Reshaping a nanobody against a YhcH/YjgK/YiaL family protein

The starting design was a nanobody of 123 residues, set against a helical stretch and the neighbouring loops and strands of its target, a YhcH/YjgK/YiaL family protein from Bacilli. All structures and binding outcomes described here were computed, not measured.

The target sequence, possibly one domain of the protein: MIIDAIANLSHYTKLFPTIPEALETMNSIEHQELGKKYFFKGGYFFFQEGATKPIEEAQFEAHRKYADLQIVLKGEEYIAWNKLTDLTEVLPYDSEKDVQKFVGQNTHKMKISEGMAYICFPWDGHQAVFHVDQPLHFMKAVIKLELNTK

The starting nanobody: QVQLVETGGGLVQAGGSLRLSCVASGGTSSIFQMGWFRQAPGKERDFVAGILVYAGFTYYQDSVKGRFTISRDNAKNTVYLQMNSLKPEDTAVYYCKANVSPGSPKKVLYSVWGRGTLVTVSS

In silico complex, binder last:
């Protein structure tokens, strides 16, 4: 899992060469809608806004087709990471939604604030959009980067 | 409301340089992304260069990479396009665009365009 400032995303473009194309496509959209999928060569993205949920209501997830690049544009959220082998599956992998769900310990948690980003690989169990004390507001871009695993 | 004003266009010979400026005013703290686009006569408006405002992460159309540099002065709410090694095919009206995240939870994101500034590159 990568957690960094958005300014440092240029260091990861060799690993994910379609990041600039995603941002170009985002820049070119005139009528952005929350939750709508916008496709580019190499994946898709959508915007998400809302309030965080209590940590008890958030589930761990993993993906297989796409890496998750999430950019916090406004506000903040908490995320947690765990090794997939230390998590207990509660929902088997859904190939249409590209998601598998888990429960487990969230001892490795971090606040992600405005101007930060994180990248989740298929082996990263991640729990997101939660708060520790009080509800938080966030606005983020969720960029799904297609993994070429042929 | 966010408003954008472009300046710095003009006539220049091939191989020359120009610097465009885009000054933002109004709710500028809500701008998360800015970019330069250009429209040549008889063509659609094309992406040139962009910047994620808070982070300064920049990205470019392939045809301008290495010749053009986008930058921002946060204190002046201004985005620049430094255009070097200009070619006749760079002749276009250049537009500044801002992508804005509204304060309301129910509002969708919106875009604002500047009026444009003409760049003419003679051979």
């Amino acid at each position: 899992m990568i957690i960094d400032a958005i300014a440092n995303l240029s260091h990861y473009t060799k690993l994910f060469p379609t990041i600039p194309e995603a941002l170009e496509t985002m820049n070119s959209i005139e009528h952005q809608e929350l939750g709508k999928k916008y496709f580019f060569k190499g994946g898709y993205f959508f915007f998400q806004e809302g309030a965080t949920k209590p940590i008890e209501e958030a589930q761990f997830e993993a993906h297989r087709k796409y890496a998750d690049l999430q950019i916090v544009l406004k506000g903040e959220e908490y995320i947690a990471w765990n090794k997939l082998t230390d998590l207990t599956e509660v929902l088997p992998y859904d190939s249409e939604k590209d998601v598998q769900k888990f429960v487990g310990q969230n001892t490795h948690k971090m606040k992600i604030s405005e101007g930060m980003a994180y990248i989740c690989f298929p082996w990263d169990g991640h729990q997101a959009v939660f708060h520790v004390d009080q509800p938080l507001h966030f606005m983020k871009a969720v960029i799904k980067l297609e993994l070429n695993t042929k | 409301q966010v408003q954008l004003v472009e300046t710095g266009g003009g006539l220049v010979q091939a191989g020359g340089s120009l610097r465009l400026s885009c000054v933002a005013s109004g709710g500028t703290s809500s701008i998360f992304q800015m970019g330069w686009f250009r429209q040549a006569p008889g063509k659609e408006r094309d992406f040139v260069a962009g910047i994620l405002v808070y982070a300064g992460f920049t990205y470019y159309q392939d045809s301008v990479k290495g010749r053009f540099t986008i930058s921002r002065d946060n204190a002046k709410n201004t985005v620049y396009l430094q255009m070097n090694s200009l070619k006749p095919e760079d002749t276009a009206v250049y537009y500044c665009k801002a992508n804005v995240s509204p304060g309301s939870p129910k509002k969708v994101l919106y875009s604002v365009w500047g009026r444009g500034t003409l760049v003419t590159v003679s051979s």

Residues are numbered sequentially along each chain, not by an antibody scheme. From the binder's CDR2, Leu52, Phe57 and Tyr59 gathered around the target's Leu23, and Tyr59 also hydrogen bonded to the target's Asn27. The binder's Gln33 in CDR1, with Lys97, Asn99 and Ser111 in CDR3, made hydrogen bonds to the target backbone between Leu23 and Glu30. To one side, the binder's Phe32 and Leu109 rested on the target's Phe47, while framework residues lay against the target's Glu24, Asn27, Ser28 and Glu30.

The first mutant changed glycine 56 to aspartate in CDR2, where the glycine had no lasting contact with the target. Against the starting design, the advantage in predicted binding went to the mutant. Asp56 made no lasting contact either, but the binder's Tyr54 now reached the target's Ile6, Phe57 reached Thr13 and Val108 reached Leu34, while Phe32 left the target's Phe47. Replacing a flexible glycine may have steadied the loop. The swap was kept.

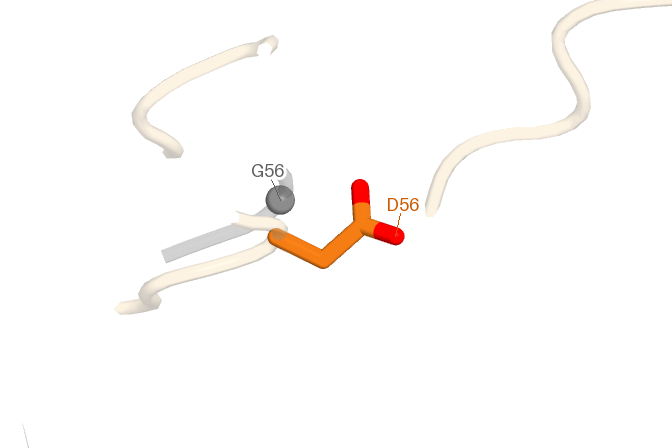
Glycine 56 to aspartate, with the old residue in gray and the new in orange; target residues, blue in these close-ups, are too distant to appear. Each close-up shows one of several predicted models, with close polar atoms joined by dashes; the description keeps to bonds found in a majority of the models.

Next came lysine 107 to valine, at a CDR3 position that also had no steady partner on the target. Predicted binding after this swap improved. Val107 stayed clear of the target, and the binder's Trp113 lost a hydrogen bond to the target's Glu30, so the contacts did not explain the gain. Val107 joined Asp56 in the best design so far.

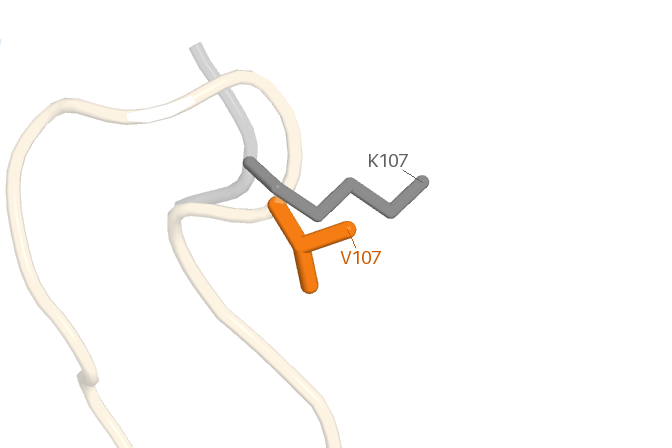
Lysine 107 to valine, with no target residue near enough to draw.

In CDR1, the swap of phenylalanine 32 to tyrosine altered a ring that, in the best design so far, lay on the target's Phe47 and Leu73. The resulting mutant was predicted to be a looser binder. Tyr32 touched the same residues, but the binder's Tyr54 lost a hydrogen bond to the target's Leu73 backbone, and Val108 came away from Glu49. The added hydroxyl probably suited this greasy patch poorly.

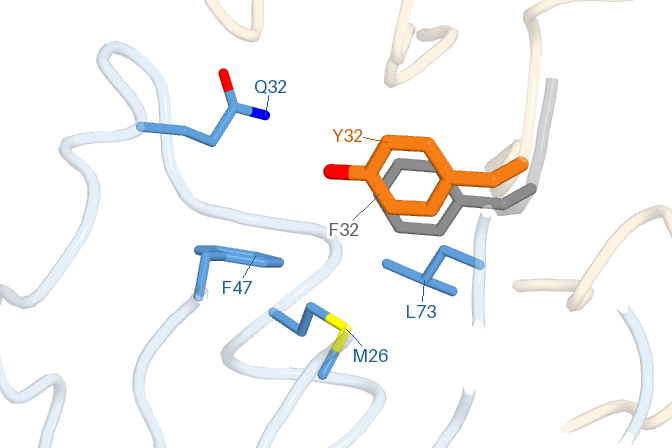
Phenylalanine 32 to tyrosine, beside the target's Met26, Gln32, Phe47 and Leu73.

Another mutant changed glycine 50 to serine in CDR2, where the glycine only grazed the target's Asn27. Predicted affinity fell far below that of the best design so far. No reliable bound arrangement emerged, so there were no new contacts to read. Glycine has no side chain, and even a small one may have crowded this spot.

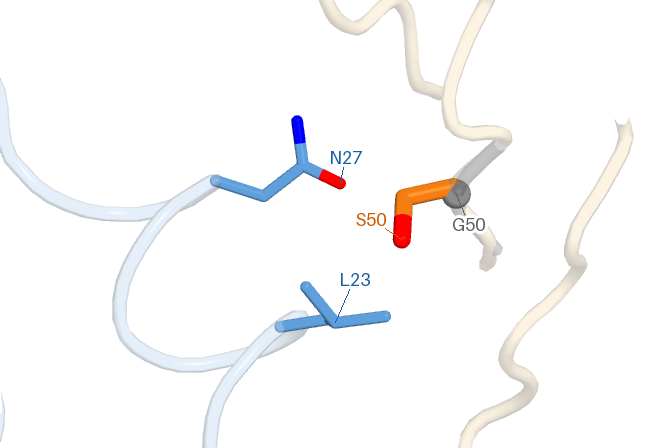
Glycine 50 to serine, overlaid on the earlier design's pose near the target's Leu23 and Asn27.

The same position was tested with glycine 50 to leucine, placing a hydrophobic side chain where there had been just that light touch on the target's Asn27. This mutant was expected to bind far worse, and it too could not be placed with confidence. That polar and nonpolar replacements fared alike suggested a lack of space.

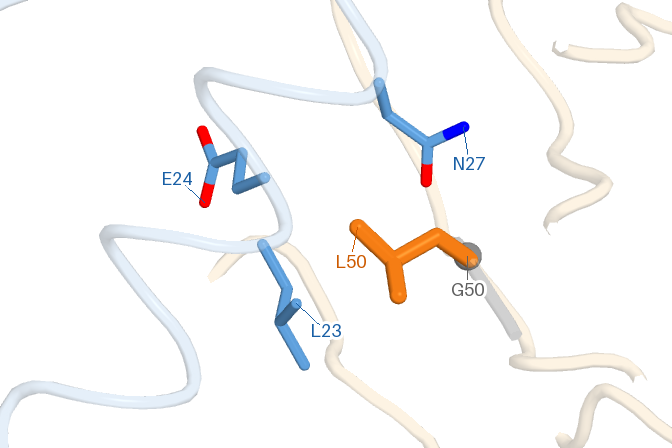
Leucine in place of glycine 50, overlaid on the earlier pose with the target's Leu23, Glu24 and Asn27.

Tyrosine 54 to phenylalanine removed a hydroxyl from CDR2. The tyrosine had leaned on the target's Ile6, Glu114 and Gly115, with hydrogen bonds to Glu114 and the Leu73 backbone. Against the best design so far, predicted binding was a tie. Phe54 did no more than brush the target's Ala7, so the tyrosine's contacts apparently contributed little overall. An exposed hydrogen bond often gains little over one made with water. Tyr54 stayed.

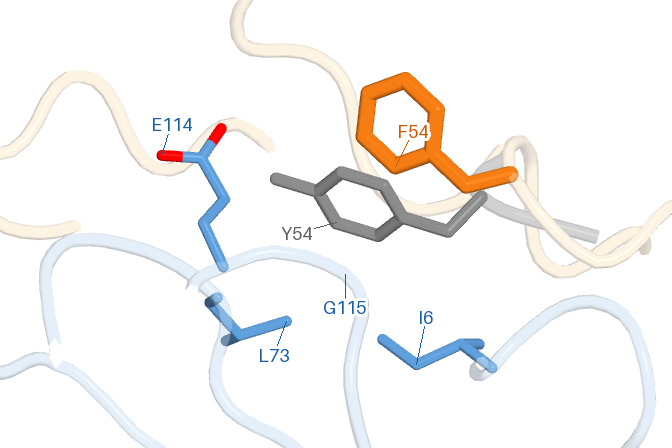
Tyrosine 54 to phenylalanine, with the target's Ile6, Leu73, Glu114 and Gly115.

Glutamine 33 to alanine shortened a CDR1 residue that had packed against the target's Met26 and Asn27 and hydrogen bonded to the backbone of Leu23 and Asn27. Computed binding after this swap was greatly reduced, and no trustworthy pose was found. Alanine removed both the polar amide and most of the bulk, so this mutant alone could not show which mattered.

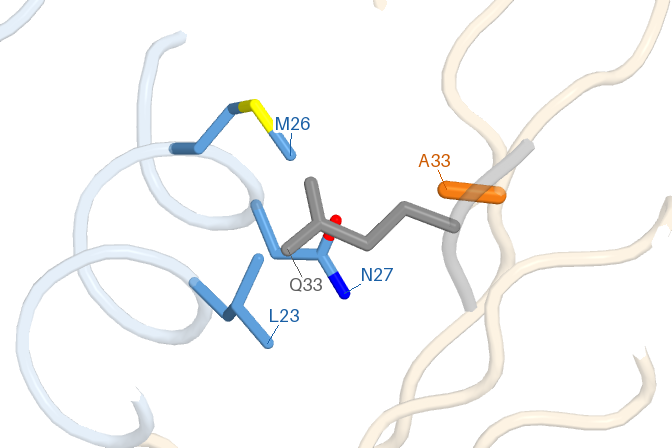
Glutamine 33 to alanine, next to the target's Leu23, Met26 and Asn27.

With phenylalanine 32 to leucine, the ring on the target's Phe47 and Leu73 gave way to a smaller aliphatic group. The mutant was predicted to be about as tight a binder as the best design so far. Leu32 held only Leu73, but the binder's Val108 picked up the target's Phe47, while Tyr54 lost its contacts with Leu73, Glu114 and Gly115. Taken with the tyrosine result, this suggested that a nonpolar side chain mattered more here than a ring. Phe32 was retained.

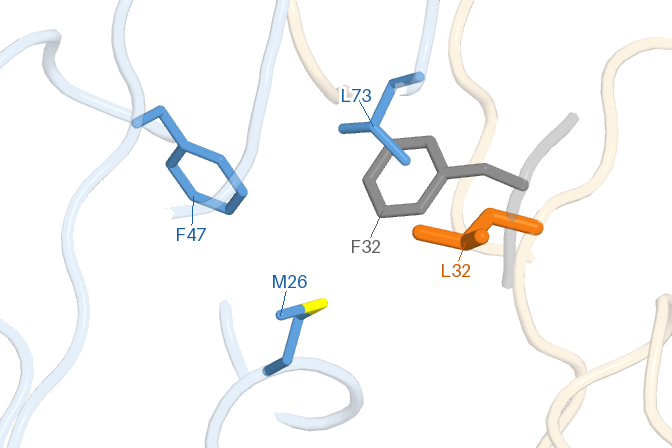
Phenylalanine 32 to leucine, among the target's Met26, Phe47 and Leu73.

Tyrosine 59 to isoleucine replaced a CDR2 residue that lay along the target helix on Pro20, Leu23, Glu24 and Asn27, hydrogen bonding to Asn27. Modelled affinity decreased sharply. Ile59 still touched Pro20, Leu23 and Glu24 but no longer reached Asn27. Elsewhere, the binder's Tyr54 left the target's Ile6 and Val108 left Glu49. A short, branched side chain seemingly could not supply the reach or the polar tip this site favored.

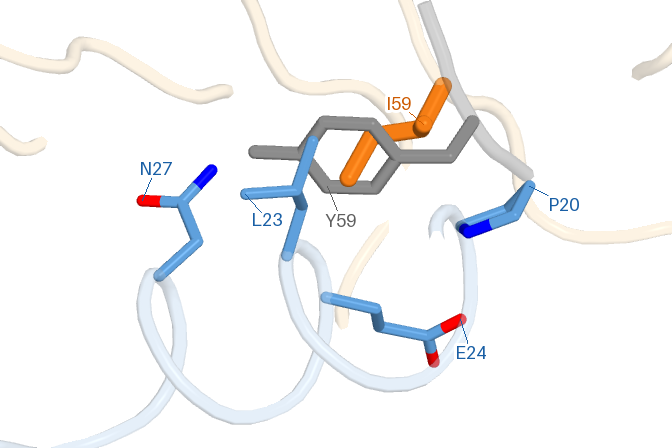
Tyrosine 59 to isoleucine, against the target's Pro20, Leu23, Glu24 and Asn27.

Serine 30 to tryptophan put a large ring at a CDR1 position that had only skimmed the target's Lys74. This mutant was predicted to bind worse. Trp30 made no more of Lys74 than serine had. The binder's Asn99 gained a hydrogen bond to the target's Gln32, and Val108 lost Glu49. The extra bulk found nothing to nestle into, though the contacts gave no clear cause for the decline.

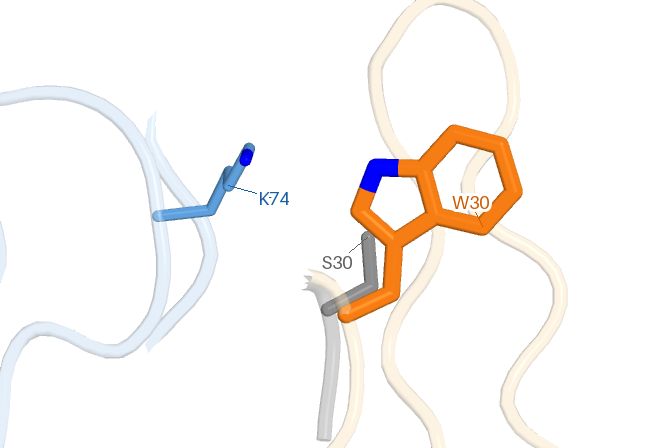
Serine 30 to tryptophan, near the target's Lys74.

Glycine 35 to serine, in CDR1, concerned another glycine in glancing contact with the target's Asn27. In predicted binding, the advantage lay heavily with the best design so far. Ser35 did pack against Asn27 and hydrogen bond to it, but the binder's Gln33 lost its bond to the Asn27 backbone, Tyr54 left the target's Gly115, and Val108 left Glu49. The new side chain probably intruded on an already close fit, costing more than its hydrogen bond returned.

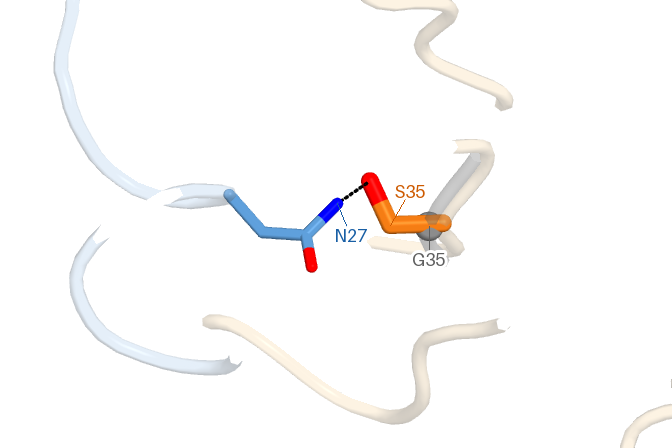
Glycine 35 to serine, facing the target's Asn27.

Tyrosine 59 to phenylalanine kept the ring that lay on the target's Pro20, Leu23, Glu24 and Asn27, but removed the hydroxyl. Predicted binding after this swap was much reduced. Phe59 touched only Leu23 and Glu24, and the binder's Tyr54 also slipped from the target's Leu73 and Glu114. Both replacements at position 59 had lost Asn27, which pointed to the tyrosine's hydrogen bond as an anchor for its ring.

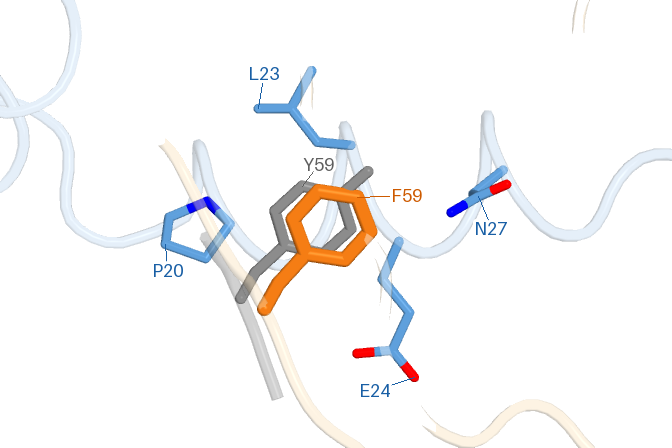
Tyrosine 59 to phenylalanine, alongside the target's Pro20, Leu23, Glu24 and Asn27.

Glutamine 33 to leucine offered similar bulk, without an amide, at the position that packed on the target's Met26 and Asn27 and bonded to the helix backbone. The result was predicted to be a tighter binder than the best design so far. Leu33 kept the packing and gave up the hydrogen bonds. The binder's Asn99 gained a bond to the target's Asn27, Trp113 regained its bond to Glu30, and Ser101 met Leu73, although Tyr54 no longer packed on Glu114. Set beside the alanine mutant, this suggested that filling the space was what counted, and leucine would also shed water more easily than glutamine. Leu33 was carried forward.

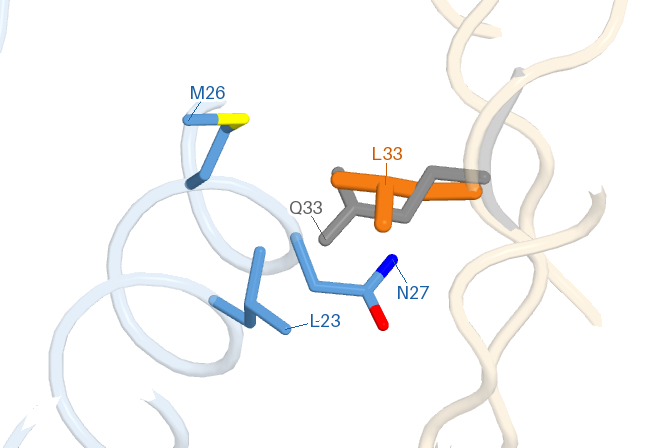
Glutamine 33 to leucine, with the target's Leu23, Met26 and Asn27.

Tyrosine 54 to phenylalanine was then tried on this new background, where the tyrosine touched the target's Ile6 and bonded to the Leu73 backbone. Computed affinity roughly matched that of the best design so far. Phe54 stayed on Ile6 without the hydrogen bond, and the binder's Ala55 lost the target's Ala7. The hydroxyl again appeared dispensable, and the swap was not adopted.

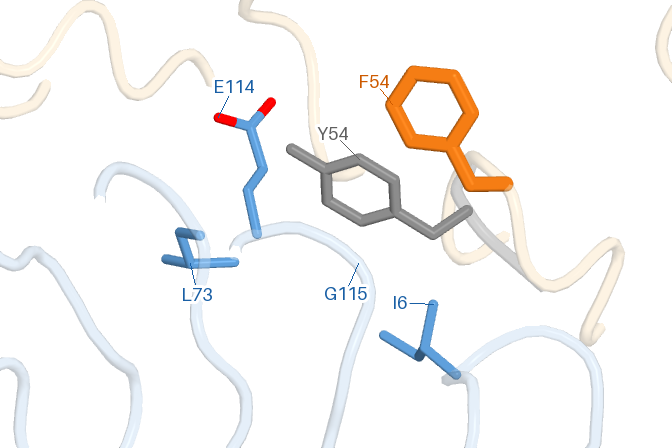
Tyrosine 54 to phenylalanine in the Leu33 design, near the target's Ile6, Leu73, Glu114 and Gly115.

One mutant combined tyrosine 54 to methionine with phenylalanine 57 to leucine. Tyr54 had held the target's Ile6 and Leu73 backbone, while Phe57 had spread across Leu9, Ser10, Thr13, Ile19, Pro20 and Leu23. This mutant was expected to bind better. Met54 kept only Ile6, and Leu57 kept Leu9, Ser10, Thr13 and Leu23. Aliphatic side chains may have settled more easily than rigid rings, but neither swap could be credited from this result alone. Both entered the best design so far.

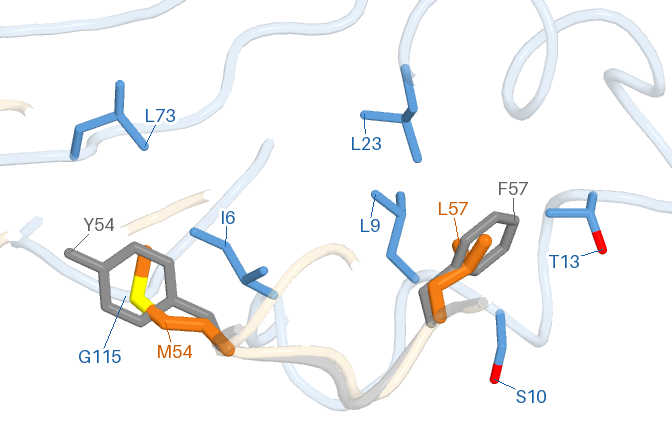
Tyrosine 54 to methionine and phenylalanine 57 to leucine, with target residues including Ile6, Leu9, Thr13, Leu23 and Leu73.

Leucine 57 to phenylalanine restored the ring on the target's Leu9, Ser10, Thr13 and Leu23 while leaving Met54 in place. The comparison of predicted binding came out as a tie. Phe57 recovered Ile19 and Pro20, the binder's Phe37 and Phe47 reached the target's Asn27, and Met54 shifted from Ile6 to Leu73. Since either residue served at position 57, methionine 54 was the likelier source of the preceding gain. Leu57 remained.

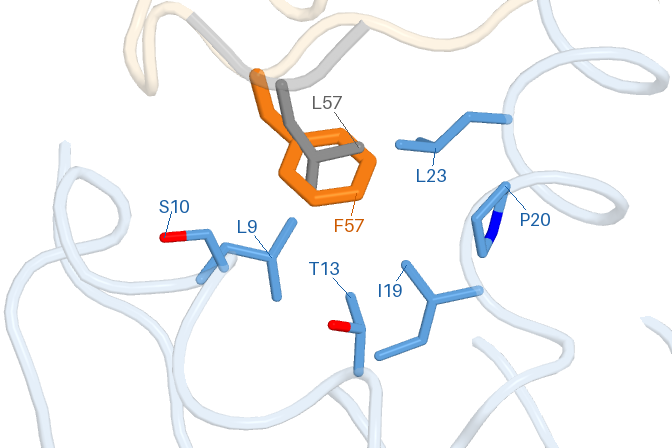
Leucine 57 to phenylalanine, facing the target's Leu9, Ser10, Thr13, Ile19, Pro20 and Leu23.

Glycine 50 to arginine introduced a long, charged side chain where the glycine had faintly touched the target's Asn27. Predicted binding after this swap dropped steeply, and no dependable pose was obtained. Small polar, hydrophobic and charged replacements had now given the same result, most simply explained by the target helix leaving no room for a side chain.

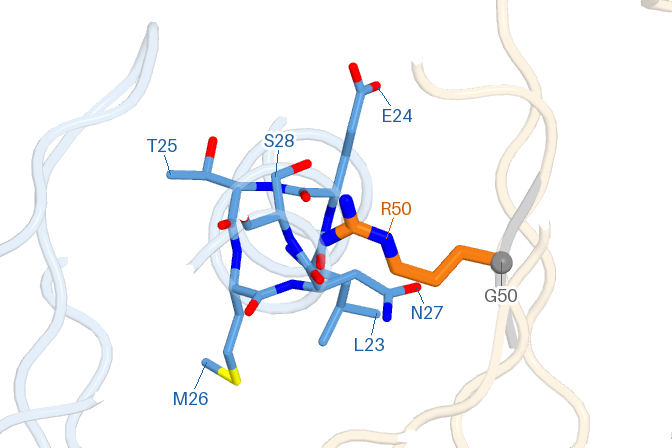
Glycine 50 to arginine, overlaid on the earlier pose beside the target's Leu23 through Ser28.

Valine 108 to lysine changed a CDR3 residue resting on the target's Leu34, Glu49 and Met139. The mutant was predicted to bind about as tightly as the best design so far. Lys108 still packed against Leu34 and Glu49 and formed a salt bridge with Glu49, but it lost Met139. The charge pairing may simply have offset the lost hydrophobic contact. Val108 was kept.

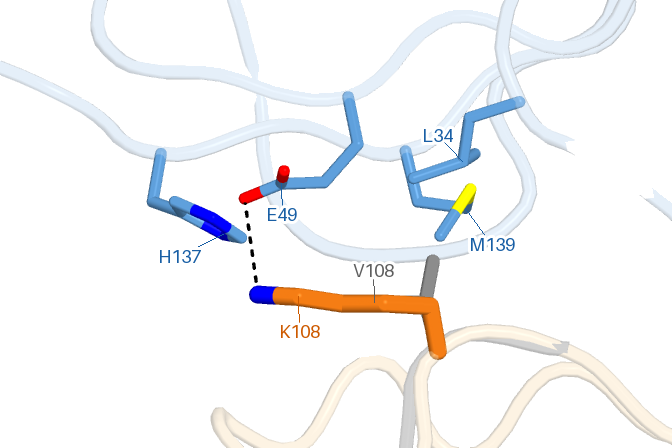
Valine 108 to lysine, with the target's Leu34, Glu49, His137 and Met139.

The best design overall therefore carried glutamine 33 to leucine, tyrosine 54 to methionine, glycine 56 to aspartate, phenylalanine 57 to leucine and lysine 107 to valine. It was predicted to bind far better than the starting design, with a confidently modelled interface.

Its sequence: QVQLVETGGGLVQAGGSLRLSCVASGGTSSIFLMGWFRQAPGKERDFVAGILVMADLTYYQDSVKGRFTISRDNAKNTVYLQMNSLKPEDTAVYYCKANVSPGSPKVVLYSVWGRGTLVTVSS

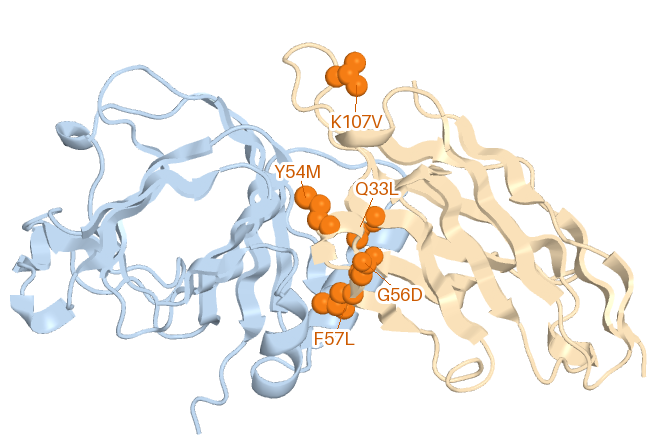
The whole final complex, with the target in pale blue, the binder in pale orange and the side chains that differ from the start as orange spheres.

The predictions favored a binder fitted closely to the target helix around Leu23, Met26 and Asn27. On the binder, this meant tyrosine at 59 to hydrogen bond with the target's Asn27, leucine at 33 to cover Met26 and Asn27, and glycine at 35 and 50 to leave room. The binder's Lys97, Asn99 and Ser111 supplied hydrogen bonds to the target backbone, though they were never varied.

Around that centre, the predictions favored nonpolar side chains: phenylalanine or leucine at binder position 32 for the target's Leu73, leucine or phenylalanine at 57 for Leu9 and Leu23, and probably methionine at 54 near Ile6. Position 108 accepted valine or lysine, and aspartate at 56 and valine at 107 helped without steady contact. They argued against side chains at 35 or 50, shrinking 33 to alanine, removing the hydroxyl at 59, adding one at 32, and placing tryptophan at 30. An extra hydrogen bond or salt bridge was not in itself enough to improve predicted binding to this target.